Side-chain preferences of a minibinder against a clostridial LuxR family regulator

The starting design is a helical minibinder of 67 residues that rests its first and third helices against a LuxR family transcriptional regulator from Clostridia. All structures and outcomes described here are computed, and none comes from measurement.

Target sequence, possibly one domain of the protein: MAEIAFELRPFLNEQGQLISLPAKNKKKLLAIWYLAERIPARRTFTEAEINDAIDDQTTFRDHATLRRELYNHHLLDRTNDGKTYWKEETELTLPEFLAKYC

Starting design: SEEEAKKAYEIFKKLILSAPSLEEAKKIKDEYISFMRKNFPGYLEEVIEMAEDLLEIVKVREERENQ

Backbone model:
Amino acid sequence: MAEIAFELRPFLNEQGQLISLPAKNKKKLLAIWYLAERIPARRTFTEAEINDAIDDQTTFRDHATLRRELYNHHLLDRTNDGKTYWKEETELTLPEFLAKYC
Amino acid sequence: SEEEAKKAYEIFKKLILSAPSLEEAKKIKDEYISFMRKNFPGYLEEVIEMAEDLLEIVKVREERENQ
Repeated sequence: MAEIAFELRPFLNEQGQLISLPAKNKKKLLAIWYLAERIPARRTFTEAEINDAIDDQTTFRDHATLRRELYNHHLLDRTNDGKTYWKEETELTLPEFLAKYC
Repeated sequence: SEEEAKKAYEIFKKLILSAPSLEEAKKIKDEYISFMRKNFPGYLEEVIEMAEDLLEIVKVREERENQ
């Protein structure tokens, strides 16, 4: 928890928002995991609601990129029509997640 | 002290991210690394990594502004 924020601190402001998506893959994966931790679990979101939840965690407000990253890394799921989203509960630990996608 | 190193980081982070160009950000980064090498050499490897991350942010910002 705090260790992830420490690793990401060049990319975080004092409010804990991402100010840029890291370009290096390991840092990017940490950032995506950090975002997923901050999305409410066990509820559904409309597209507008999930976009707002993601945008609230950044200053650059690029929910399209971040939503796709979350979905592609199995941290966010959706219906086939893209109208309903929810946080995907992964069984991976952070080290396992990094090992899978680095 | 560790608190002094953290204060230096926060000051230089603000200065680098506020730089008017990537060229100016690189000059500030060199000052930061020089300061930390002299005063807090045990943190130097971490400082270099963080400085590279900060320059990445400035570089991406500058590229968007030139579009």

Helix 3 supplies most of the interface. Binder M50, D53 and L54 gather around target P10, while binder E56 and I57 reach target F11 and the loop from I19 to A23. Binder E46 forms a salt bridge with target R9, E52 with target K24, and both E49 and D53 with target K27. From helix 1, Y9 lies against target R9 and K13 hydrogen-bonds to the target backbone. Each step modifies the baseline, the best design so far, and is compared with it.

1. E46R gives a poorer predicted binder. The arginine rests on target F6, but the salt bridge to target R9 is gone. The new contact probably cannot make up for replacing an attractive charge pair with two positive side chains, and E46 stays.

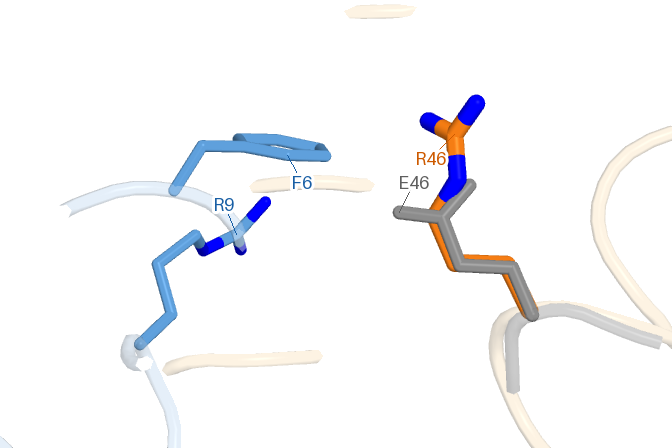
E46R beside target F6 and R9, with the old side chain gray, the new one orange and target residues blue. In every panel, a dashed line is a polar contact in that particular model; some don't hold up in repeat predictions, and the text doesn't count them.

2. With L54A, predicted binding is far weaker. Leucine packs against target P10, whereas the alanine variant cannot be placed reliably on the target. A methyl group is presumably too short to cover the nonpolar proline ring.

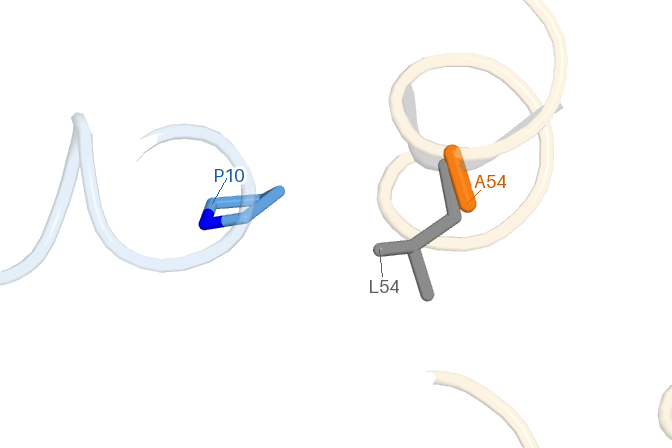
L54A beside target P10.

3. D53F is predicted to destabilize the complex severely. Aspartate fits against target P10 and F11 while pairing with target K27. Phenylalanine removes that charge and adds bulk, and either change could be responsible, since the variant has no dependable binding mode to inspect.

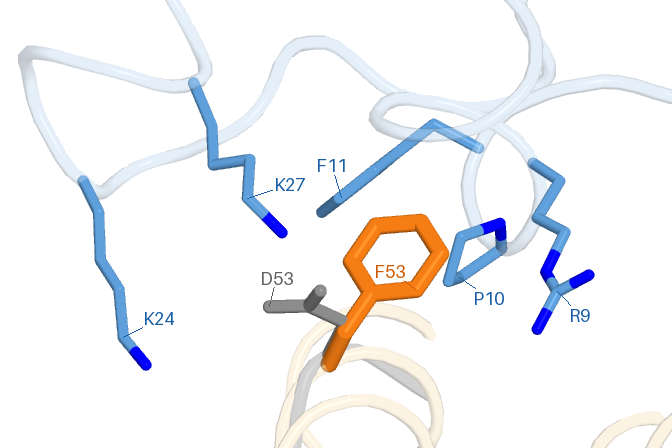
D53F overlaid on the baseline pose, with target P10, F11, K24 and K27.

4. K13E underperforms in silico by a wide margin. The lysine lies across target P10 and hydrogen-bonds to the backbone of target R9 and L12. Glutamate cannot donate such bonds to carbonyl oxygens, which may explain why the binder's position becomes uncertain.

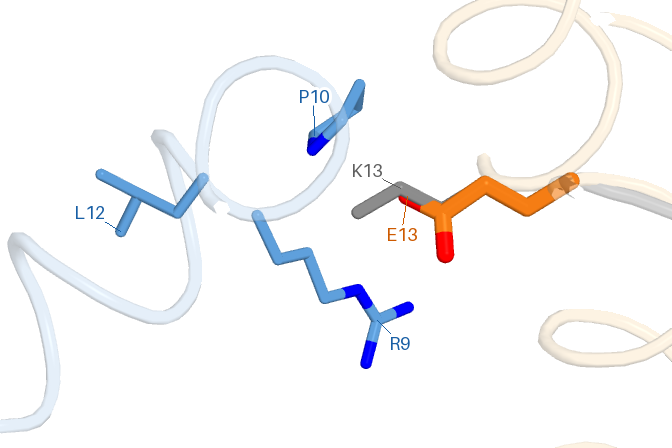
K13E overlaid on the baseline pose, with target R9, P10 and L12.

5. L17Y/D53E/L54Y/I57E is a much poorer predicted binder. Binder L17 only grazes target I19, but the other three positions are central. The substitutions lengthen the acid paired with target K27, enlarge the residue on target P10, and put a charge where isoleucine meets target F11, I19 and S20. No credible pose emerges, and their effects cannot be separated.

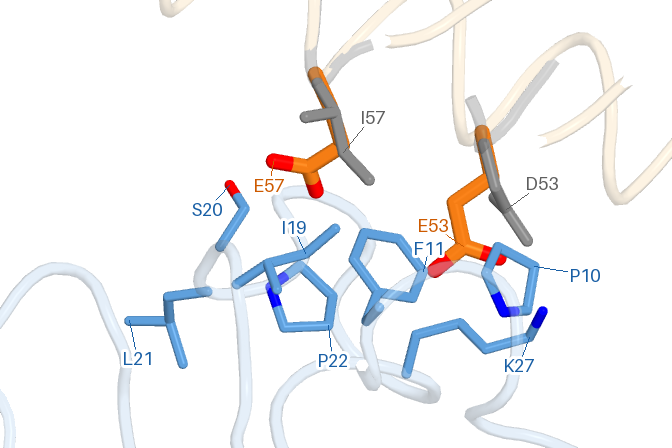
I57E and D53E overlaid on the baseline pose, with target F11, I19, S20 and K27.

6. Predicted binding is weaker with L17Y/E46D/E49R/D53W. The salt bridges from positions 46, 49 and 53 to target R9 and K27 disappear, and the binder sits differently. Its W53 lies against target R42, R43, T44 and W86, and Y17 hydrogen-bonds to target D77 and W86. Binder R49 just brushes target R42, and D46 has no lasting partner. The acidic side chains may help specify the original site.

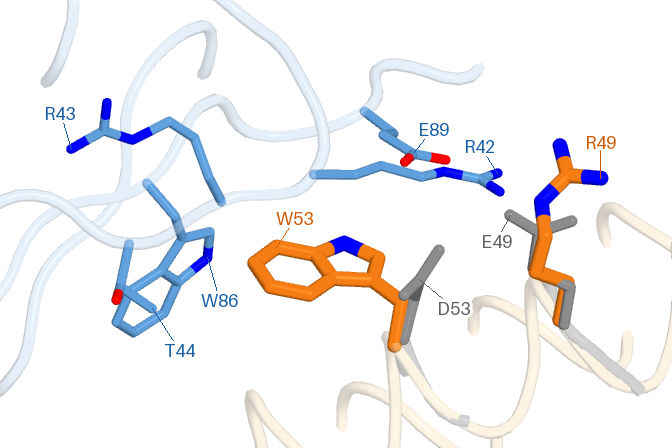
D53W and E49R with target R42, R43, T44 and W86, the baseline binder overlaid on the variant's pose.

7. E56K makes predicted binding much weaker. Glutamate contacts target F11 and A23 and hydrogen-bonds to the A23 backbone, presumably at its amide NH. Lysine cannot accept that bond, a plausible reason why the model settles on no clear arrangement.

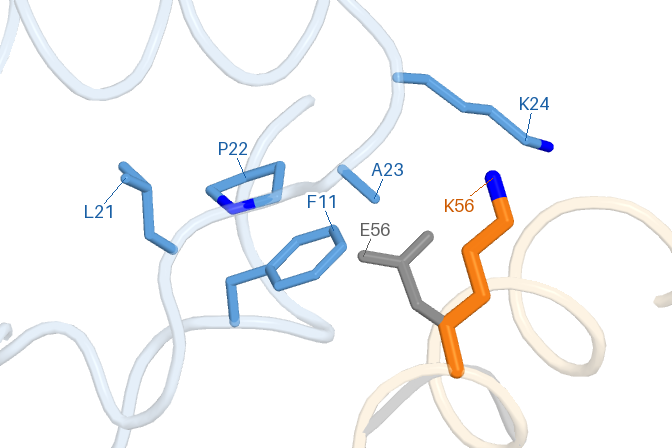
E56K overlaid on the baseline pose, with target F11, A23 and K24.

8. E56R greatly underperforms in silico. Like lysine, arginine cannot replace glutamate as an acceptor for target A23, and the complex is again poorly defined. A positive charge may also be unwelcome near target K24. The starting design remains the baseline.

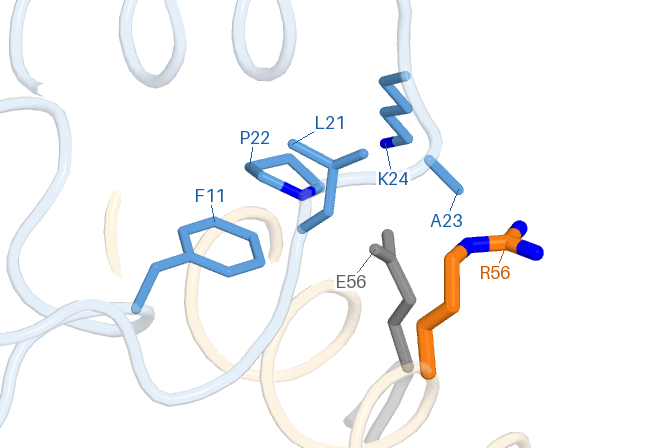
E56R beside target F11, A23 and K24.

9. L55V yields a better predicted binder and becomes the baseline. Neither leucine nor valine at this helix 3 position makes persistent contact with the target, so the contacts do not explain the gain.

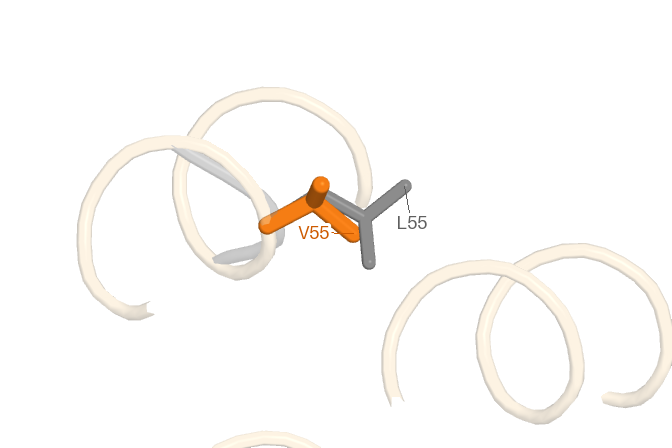
L55V, with no target residue close enough to be drawn.

10. K13N/D53V/E56L/I57L is predicted to destabilize the complex greatly. It shortens the donor to the backbone of target R9 and L12, removes the carboxylates serving target K27 and A23, and reshapes the residue on target I19. The pose is unresolved. Lost polar interactions are a likely cause, although no substitution is isolated.

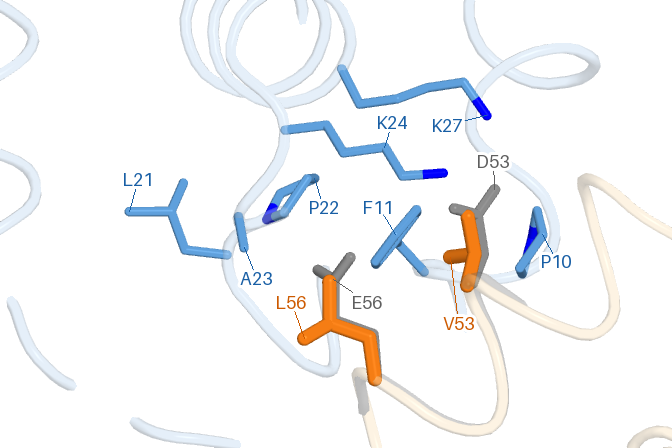
E56L and D53V overlaid on the baseline pose, with target P10, F11, A23 and K27.

11. For Y9W/K13I/E52S/I57M, predicted binding is far weaker. Isoleucine cannot make the hydrogen bonds of binder K13, and serine cannot keep the salt bridge to target K24. The residues packed against target R9 and F11 also change shape. Without a trustworthy pose, the share of each is unknown, though the result fits the sensitivity of K13 in step 4.

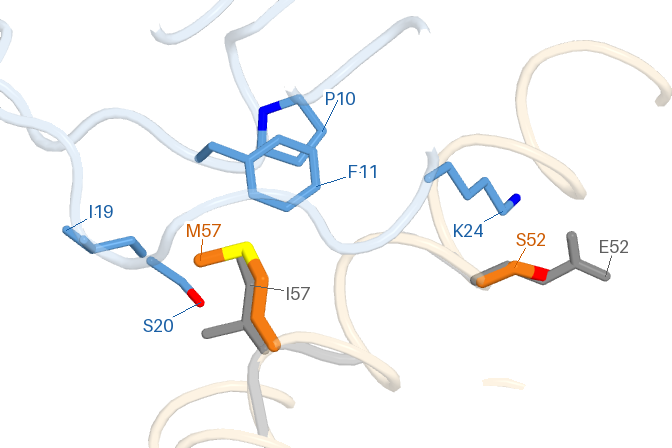
I57M and E52S overlaid on the baseline pose, with target F11, I19, S20 and K24.

12. K13Y/L54F/E56R/R64K produces a far poorer predicted binder. Aromatic rings replace two side chains that touch target P10, the acceptor for target A23 is removed, and the binder has no reliable placement. Its R64 only skims target F60 in the baseline. Because E56R is very damaging alone, this step says little about the other three substitutions.

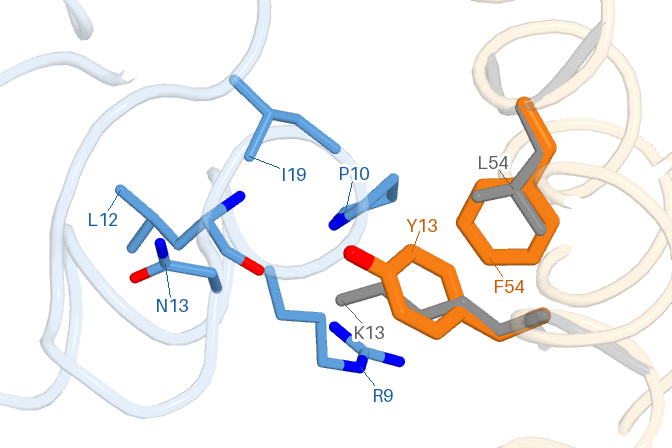
K13Y and L54F overlaid on the baseline pose, with target R9, P10, L12 and I19.

13. E56K, now made alongside V55, again underperforms heavily in silico. No convincing interface replaces the one in which glutamate meets target F11 and A23. The neighboring valine apparently does nothing to make lysine tolerable.

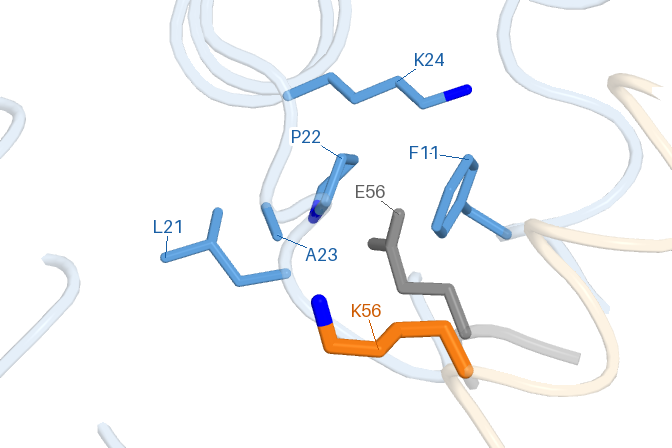
E56K beside target F11, A23 and K24.

14. D53Q leaves predicted binding far weaker. Glutamine is polar, but longer than aspartate and unable to form the salt bridge to target K27, and the docking becomes uncertain. Together with D53F, this suggests that the position beside target P10 and F11 needs negative charge, compactness or both.

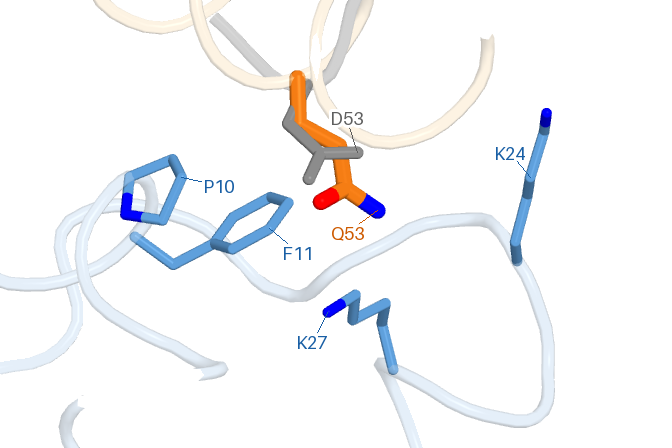
D53Q beside target P10, F11, K24 and K27.

15. M50L is predicted to stabilize the complex and joins L55V in the baseline. Leucine covers target R9 and P10 just as methionine does, and a close approach between the like charges of binder E49 and target E7 disappears. The gain may reflect that relief, or a less flexible side chain filling the same space.

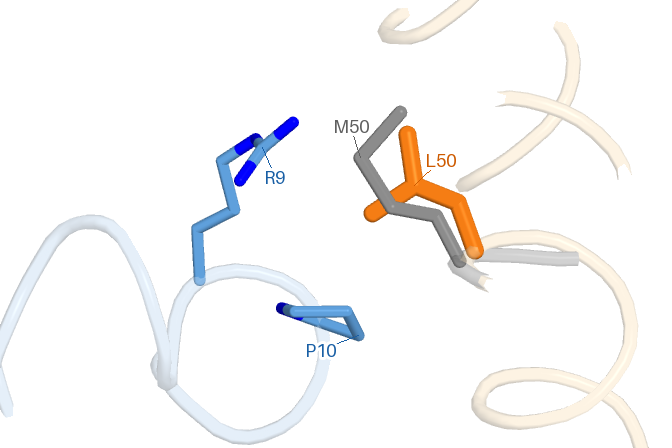
M50L beside target R9 and P10.

16. E56M is a poorer predicted binder than the new baseline. Methionine still touches target A23 but loses both the backbone hydrogen bond and the contact with target F11. The loss is milder than with lysine or arginine on earlier baselines, suggesting that removing the acceptor has one cost and adding positive charge another.

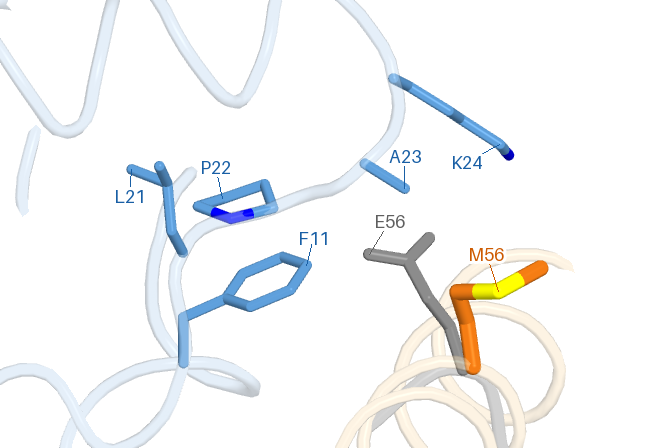
E56M beside target F11, A23 and K24.

17. Y9F/K27I/I57V/K59R outperforms the baseline in silico, and all four substitutions are carried forward. Binder F9 keeps the contact with target R9 and adds one with P10, while the smaller V57 still meets target F11, I19 and S20. Binder positions 27, in helix 2, and 59, in helix 3, have no consistent target partner before or after. Extra coverage of the proline could help, but no single substitution can be credited.

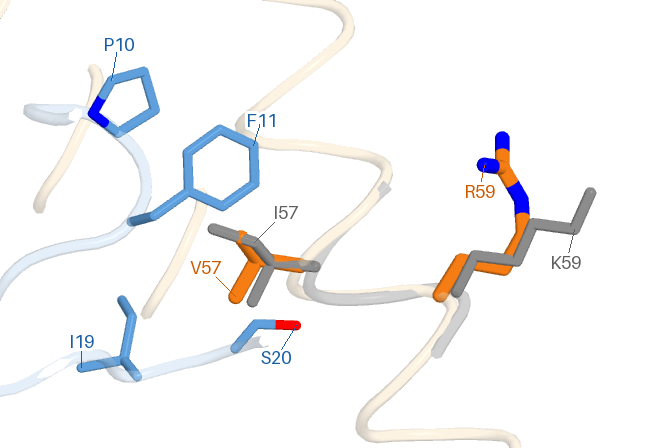
I57V and K59R with target P10, F11, I19 and S20.

18. K6E leaves predicted binding essentially unchanged, and the baseline keeps K6. Either side chain at this helix 1 position makes only glancing contact with target F6, so its charge probably matters little.

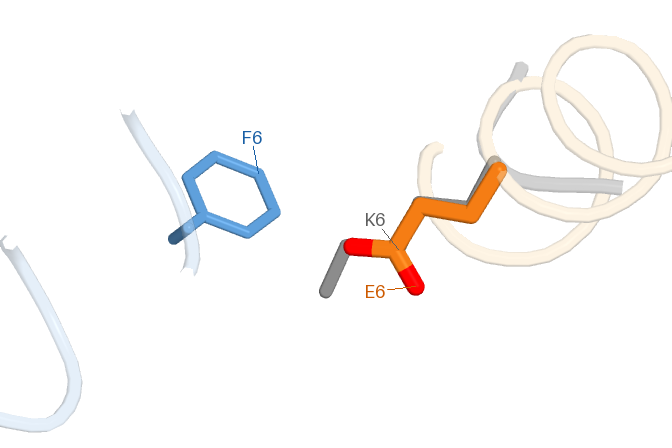
Binder K6E beside target F6.

The best design is that of step 17. It carries Y9F/K27I/M50L/L55V/I57V/K59R and is a far better predicted binder than the starting design, with a confidently modelled interface.

Final design: SEEEAKKAFEIFKKLILSAPSLEEAKIIKDEYISFMRKNFPGYLEEVIELAEDLVEVVRVREERENQ

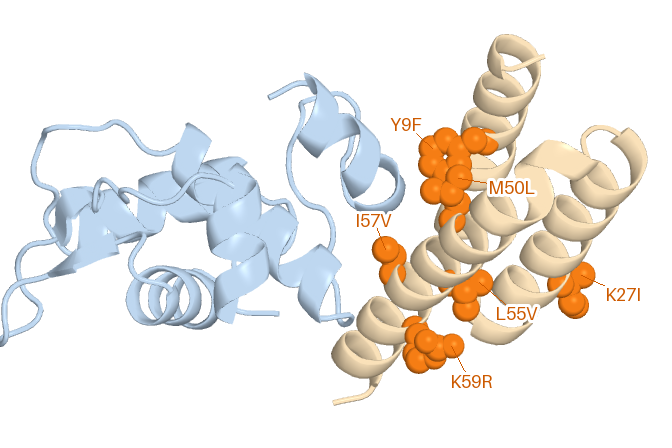
The whole final complex, with the target pale blue, the binder pale orange and side chains that differ from the start as orange spheres.

The predictions favor a binder that covers target R9, P10, F11 and I19 with nonpolar side chains: an aromatic ring at binder position 9, leucines at 17, 50 and 54, and valine or isoleucine at 57. Valine is also preferred at 55, outside the interface. Around this patch they favor specific polar partners, namely binder K13 for the backbone of target R9 and L12, binder E56 for the backbone of target A23, and binder D53, which in the final model pairs with both target K24 and K27. Binder E46 and E49 add salt bridges to target R9 and K27, respectively. The changes to avoid are charge reversal at binder positions 13, 46 or 56, neutral replacements for D53 or E56, and truncation of L54 to alanine.